The surface this binder covers, on an MmcQ/YjbR family DNA-binding protein, is made mostly of β-strands and their connecting loops. It mixes aromatic and other nonpolar side chains with positively charged lysines and arginines.

Target sequence: MPDAARARAIALGLPETVERDHHGFPSYRVHQKIFATEPDPQHLNVMIAPEDIRVAVAENPDCCAERYWGKRLAAVQVDLTAVDEALLAELITDAWRRKAPRRLTEDG

Starting minibinder, 74 residues: MSRRERLRELFDRYEAVLIRDGEPEAEIAALREEARALLEAGIIGPNIAYFVADEDYMIEFLEEALEEEDRKLQ

The binder has three helices. Its Y14, L31, I48, F51, M58, F61 and L62 gather around target W69, while its acidic residues pair with target K33, K71 and R72. The loop between helices 2 and 3 makes backbone hydrogen bonds to target H22 and T37.

All structures and outcomes here are computed predictions about the interface, not measurements. Each mutant is built from the best binder so far, called the reference, and compared with it.

## Mutant 1: R3K

Is the R3K version a better binder than the reference?

Prediction: No, they are on par. Neither arginine nor lysine at this helix 1 position keeps in contact with the target, and the charge is unchanged. Binder I44 settles against target H23, to no evident advantage. We keep the starting design.

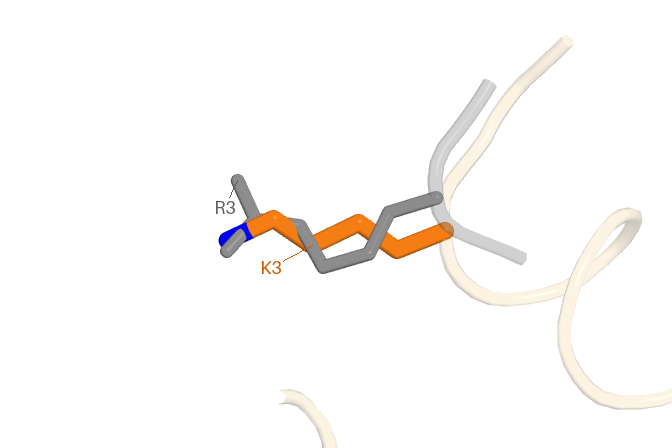
R3K, with the old side chain gray and the new one orange; target residues, blue in close-ups, are too distant to appear here. These views use one predicted model apiece and draw its polar contacts as dashes; a bond that most other predictions lack is treated as absent in the text.

## Mutant 2: M58L

Would M58L be preferred over the reference for engaging the target?

Prediction: No, neither is expected to bind better. The methionine in helix 3 rests against target W69, and leucine gives up that contact. Perhaps the other nonpolar residues around the tryptophan suffice. Methionine stays.

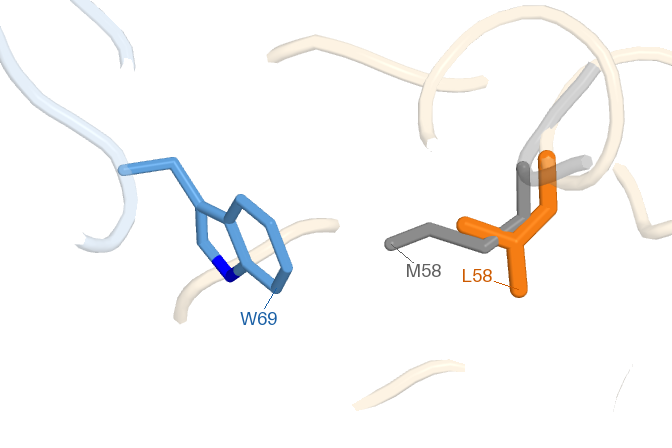
M58L beside target W69.

## Mutant 3: E60Y and A65W

How would you rate E60Y together with A65W?

Prediction: Very harmful, most likely. In helix 3 of the reference, E60 forms a salt bridge with target K33 and A65 lies against target R72. The mutant cannot be placed reliably on the target. Lost charge, added bulk or both could be responsible, and we keep neither substitution.

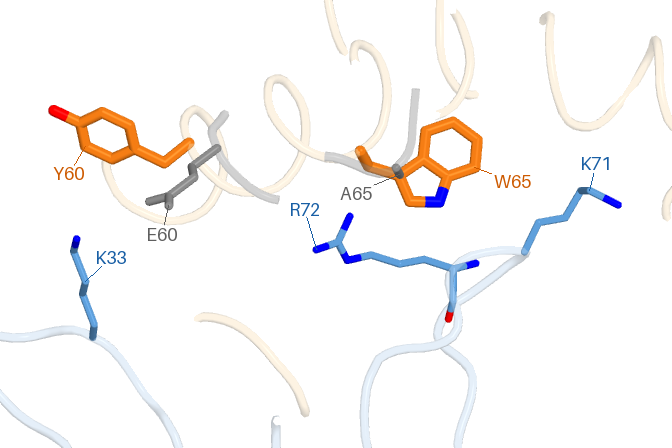
E60Y and A65W with target K33, K71 and R72.

## Mutant 4: I44T and Y50T

Would I44T with Y50T be a gain or a loss for binding?

Prediction: A large loss. In the binder's loop, I44 only grazes target H23, but Y50 nestles against target F25, P39 and R67 and hydrogen-bonds through its backbone to T37. With two threonines, no dependable complex emerges. Removing the aromatic ring is a plausible cause, though the pair cannot establish it. Both are dropped.

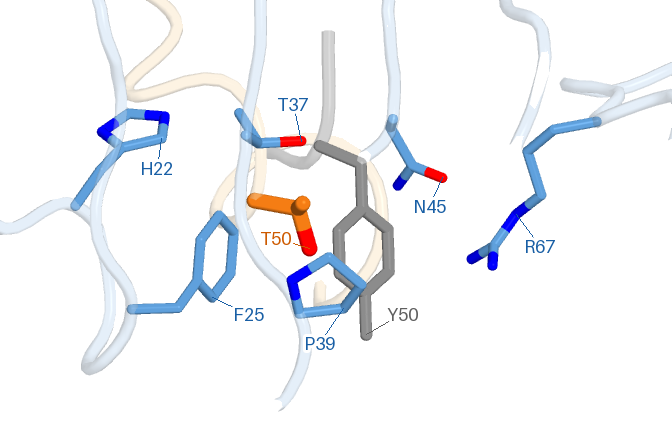
Y50T laid onto the earlier pose, with target H22, F25, T37, P39, N45 and R67.

## Mutant 5: E60Q

Does the E60Q mutant bind less or more avidly than the reference?

Prediction: Less avidly, as modelled. Glutamine is about the size of glutamate but neutral, and the salt bridge to target K33 disappears. Binder Y57 also loses touch with target Q32 and K33, while binder F51 picks up target Y68. The charge appears to matter, and E60 stays.

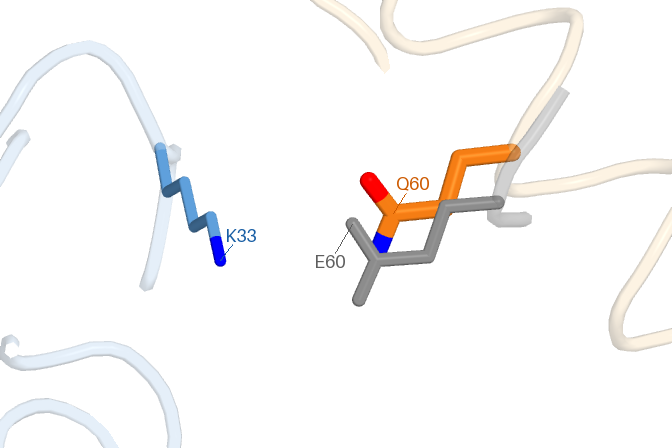
E60Q beside target K33.

## Mutant 6: F51Y

Should F51Y be avoided?

Prediction: No, it boosts computed binding. Like phenylalanine, tyrosine at this loop position sits among target M47, W69, A74 and A75, although binder residues 50 and 51 both lose contact with target R67. The added hydroxyl shows no hydrogen bond to the target, so the contacts do not explain the gain. This mutant becomes the reference.

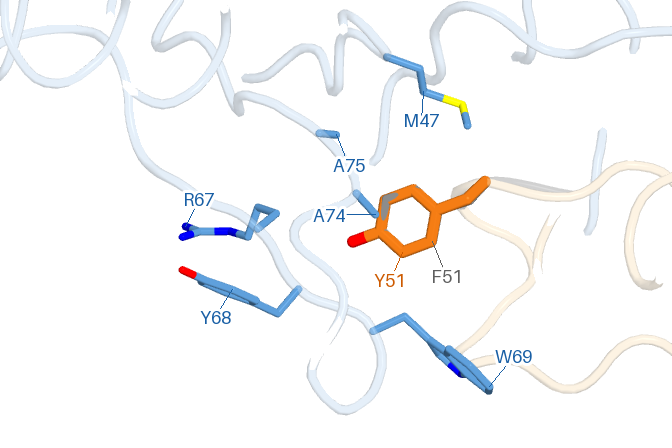
F51Y among target M47, R67, Y68, W69, A74 and A75.

## Mutant 7: N47F

Does N47F make a better binder than the reference?

Prediction: No, a far poorer one. Either residue at this loop position merely brushes target W69. Elsewhere, binder E34 gains packing against that tryptophan, and binder E23 loses its salt bridge to target K71. A bulky ring may disturb the loop, but these shifts hardly explain so large a drop. We retain N47.

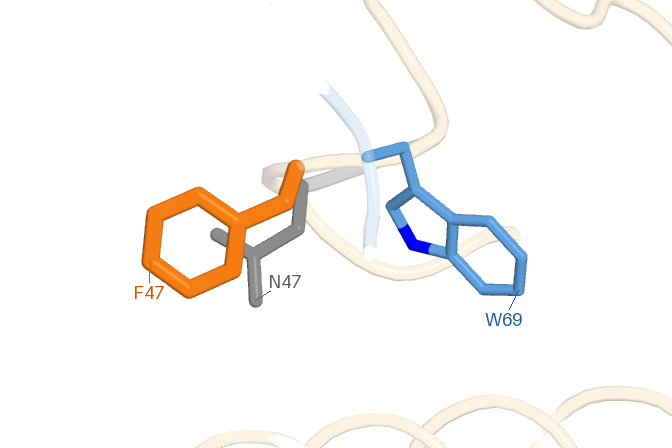
N47F near target W69.

## Mutant 8: D21E and F61Y

Would a mutant carrying D21E and F61Y be preferred over the reference?

Prediction: No, the reference is expected to bind far better. D21 in helix 1 pairs with target K71, and F61 in helix 3 fits against target W69, R72 and A74. Adding just a methylene and a hydroxyl leaves the binder's placement uncertain. One or both sites may demand precise geometry, and neither substitution is kept.

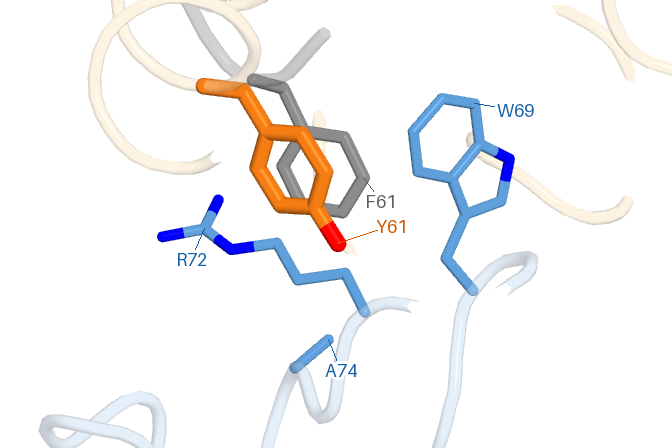
F61Y with target W69, R72 and A74.

## Mutant 9: V52D and M58S

How does V52D with M58S rate as a change to binding?

Prediction: Most likely very harmful. The backbone of binder loop residue V52 hydrogen-bonds to target H22, and binder M58 touches target W69. The mutant has no trustworthy bound arrangement. Leucine loses the contact at 58 without penalty, so the trouble may instead be serine's small, polar side chain or the new charge in the loop. The reference stands.

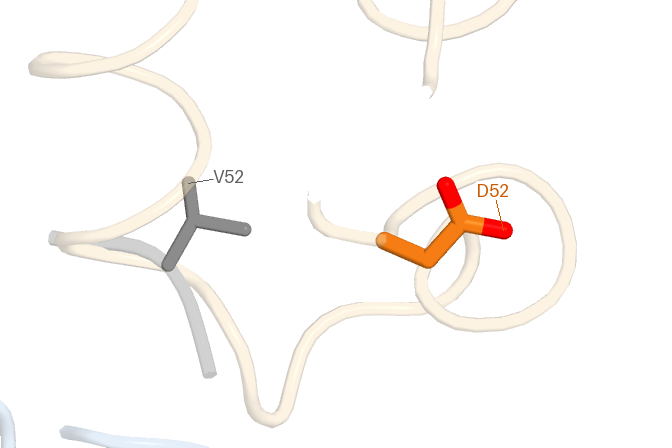
V52D laid onto the earlier pose, with no target residue near enough to draw.

## Mutant 10: E60W

Is E60W a gain or a loss for binding to the target?

Prediction: A large loss. Tryptophan cannot replace the salt bridge to target K33, and where the mutant sits is unclear. Glutamine, tyrosine and tryptophan all remove this charge, and every mutant carrying one suffers. Bulk may add to the cost. E60 remains.

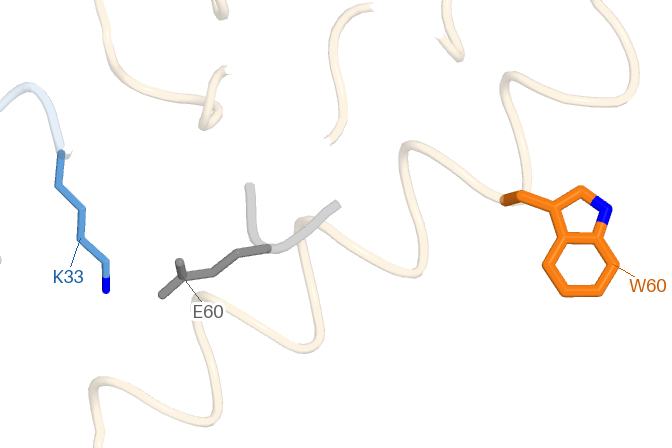
E60W laid onto the earlier pose, beside target K33.

## Mutant 11: D21W

Would you expect D21W to bind less or more avidly than the reference?

Prediction: Far less avidly. The small acid that pairs with target K71 becomes a large neutral ring, and no convincing complex is found. The mutant containing D21E also fares badly, so size may matter alongside charge, though F61Y clouds that comparison. We keep D21.

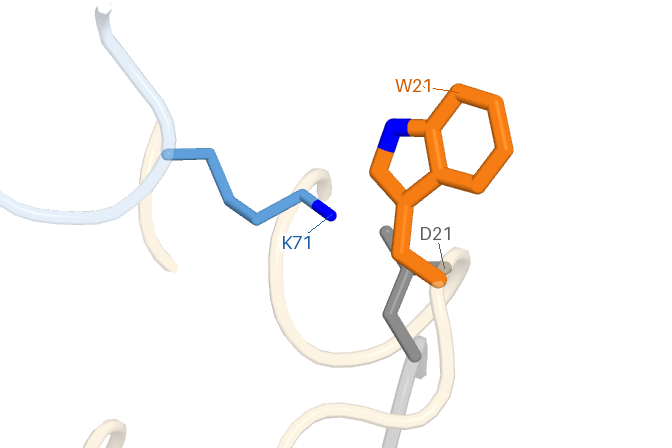
D21W beside target K71.

## Mutant 12: Y57D

Is Y57D a substitution to avoid?

Prediction: No, it greatly boosts modelled binding. The tyrosine in helix 3 leans on target Q32 and K33. Aspartate still touches that lysine and adds a hydrogen bond to the backbone of target I34. A short acid probably suits this spot because it can accept that bond beside a positive charge.

Binder I44 also gains a backbone hydrogen bond to target H23, and binder E60 and F61 gain packing with target K33 and M47, respectively. Binder Y14 loses its bond to the backbone of target K71, and binder E64 its packing with target R72. Y57D joins F51Y in the reference.

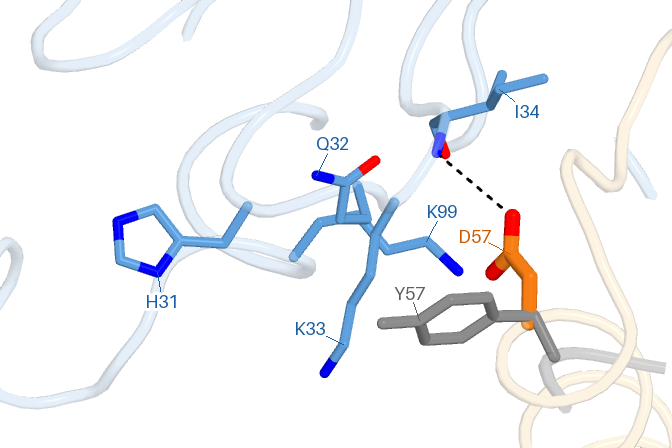
Y57D with target H31, Q32, K33, I34 and K99.

## Mutant 13: E68F

Is the E68F version a better binder than the reference?

Prediction: No, it is much poorer. Helix 3 trades a salt bridge with target R72 for nonpolar contact with target P50. Touching the proline apparently cannot repay the lost charge pair, so E68 stays.

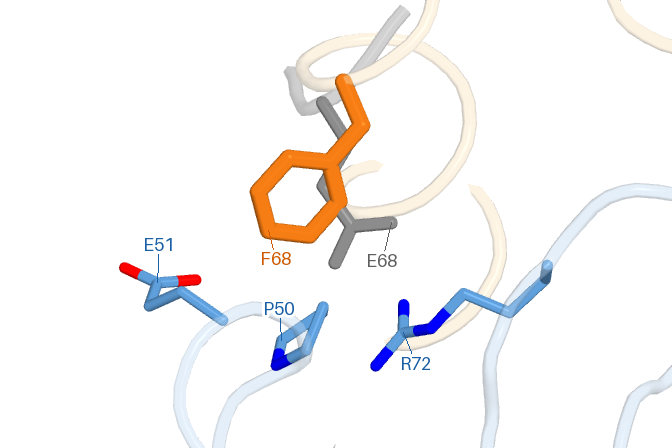
E68F with target P50, E51 and R72.

## Mutant 14: A65G

For engaging the target, would A65G be preferred?

Prediction: No, the reference is expected to bind better. Alanine's methyl group rests against target R72, which glycine scarcely reaches. Glycine's flexibility may also loosen helix 3. We keep alanine.

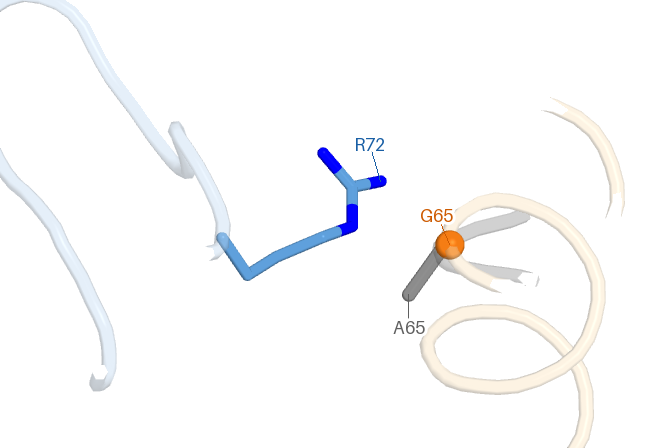
A65G beside target R72.

## Mutant 15: E34G

How should we rate the effect of E34G on binding?

Prediction: Harmful, most likely. The glutamate in helix 2 lies against target W69 and hydrogen-bonds to it, whereas glycine does neither. Binder Y14 gains bonds to the backbone of target K71 and R72, and binder E64 regains packing with that arginine, but these seem not to compensate. The substitution is dropped.

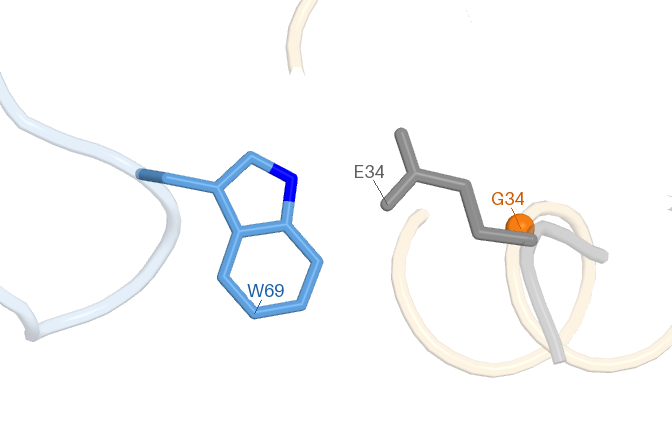
E34G near target W69.

## Mutant 16: F61H

Would F61H bring a gain or a loss in binding?

Prediction: A large loss. Phenylalanine spans target M47, W69, R72 and A74, while the smaller, more polar histidine offers only a hydrogen bond to the arginine. This patch appears to need broad nonpolar cover, and F61 remains.

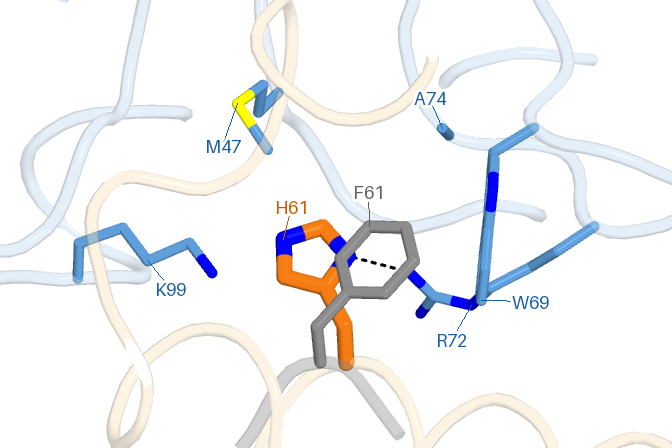
F61H among target M47, W69, R72, A74 and K99.

## Mutant 17: E23L and E34D

With E23L and E34D, does the binder engage less or more avidly?

Prediction: More avidly, as computed. In the loop after helix 1, leucine gives up the salt bridge to target K71 but lies against both that lysine and target G70. Aspartate at 34 keeps the hydrogen bond to target W69 without glutamate's packing.

Binder F11 now reaches target W69, and binder Y14 bonds to the backbone of target K71 and R72. Meanwhile, binder D57 loses its bond to target I34, and binder E60 and F61 lose packing with target K33 and M47, respectively. A closer fit around the target's W69–R72 turn may explain the gain, but we cannot credit either substitution alone. Both enter the reference.

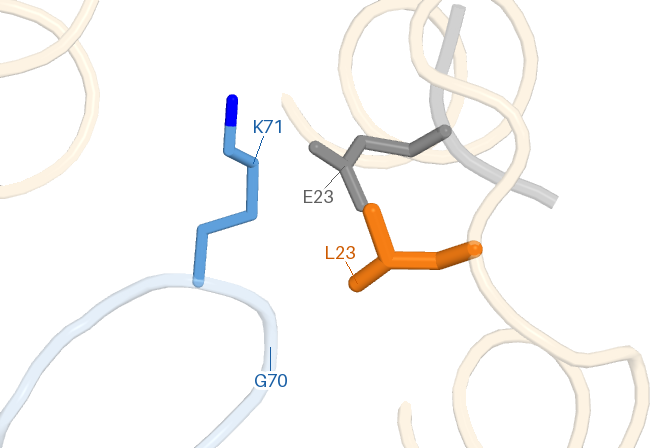
E23L beside target G70 and K71.

## Mutant 18: L23V and A65D

Should the combination of L23V and A65D be avoided?

Prediction: Yes, modelled binding drops sharply. The shorter valine touches target K71 but misses G70, which binder Y14 now contacts. Aspartate stays against target R72 and bonds to its backbone, yet binder E68 loses its salt bridge to that arginine, and binder E64 and E69 lose packing with target R72 and K71, respectively. Another acid may unsettle this acidic stretch of helix 3, though valine could share the blame. Neither is kept.

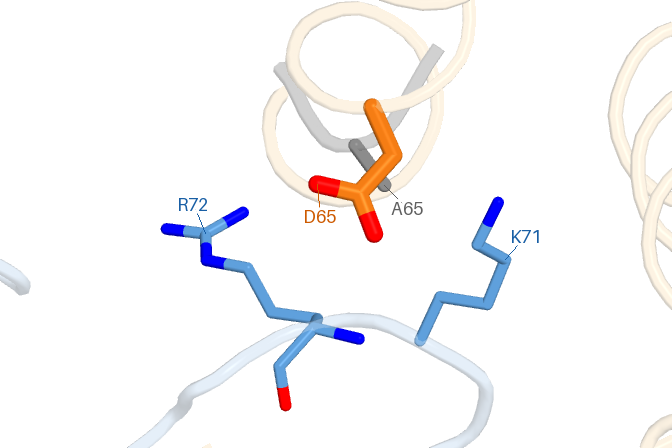
A65D with target K71 and R72.

## What does this target want from a binder?

The best design carries E23L, E34D, F51Y and Y57D. It is predicted to bind far better than the starting design, with a confidently modelled interface.

Final sequence: MSRRERLRELFDRYEAVLIRDGLPEAEIAALREDARALLEAGIIGPNIAYYVADEDDMIEFLEEALEEEDRKLQ

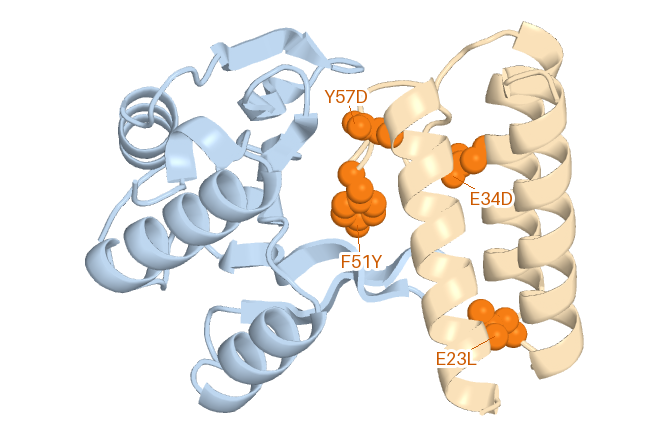
The whole final complex, with the target pale blue, the binder pale orange and side chains that differ from the start as orange spheres.

The predictions favor nonpolar cover over target W69 and its neighbors, with tyrosine at binder position 51 and phenylalanine at 61, plus a hydrogen-bond acceptor at 34. Binder Y50 covers target F25 and P39 and seems worth preserving, although it is never changed alone.

They also favor well-placed acids facing the target's positive charges: binder D57 and E60 at target K33, binder D21 at target K71, and binder E68 at target R72. Not every neighbor of a basic residue needs a charge, however. Alanine is preferred at binder position 65, and leucine at 23 does well alongside D34.

Conservative substitutions at binder positions 3 and 58 make little predicted difference. The changes to avoid are neutralizing E60, putting bulky aromatics at 21, 47, 60 or 68, cutting 34 or 65 back to glycine, and trading the broad packing of F61 for a polar contact.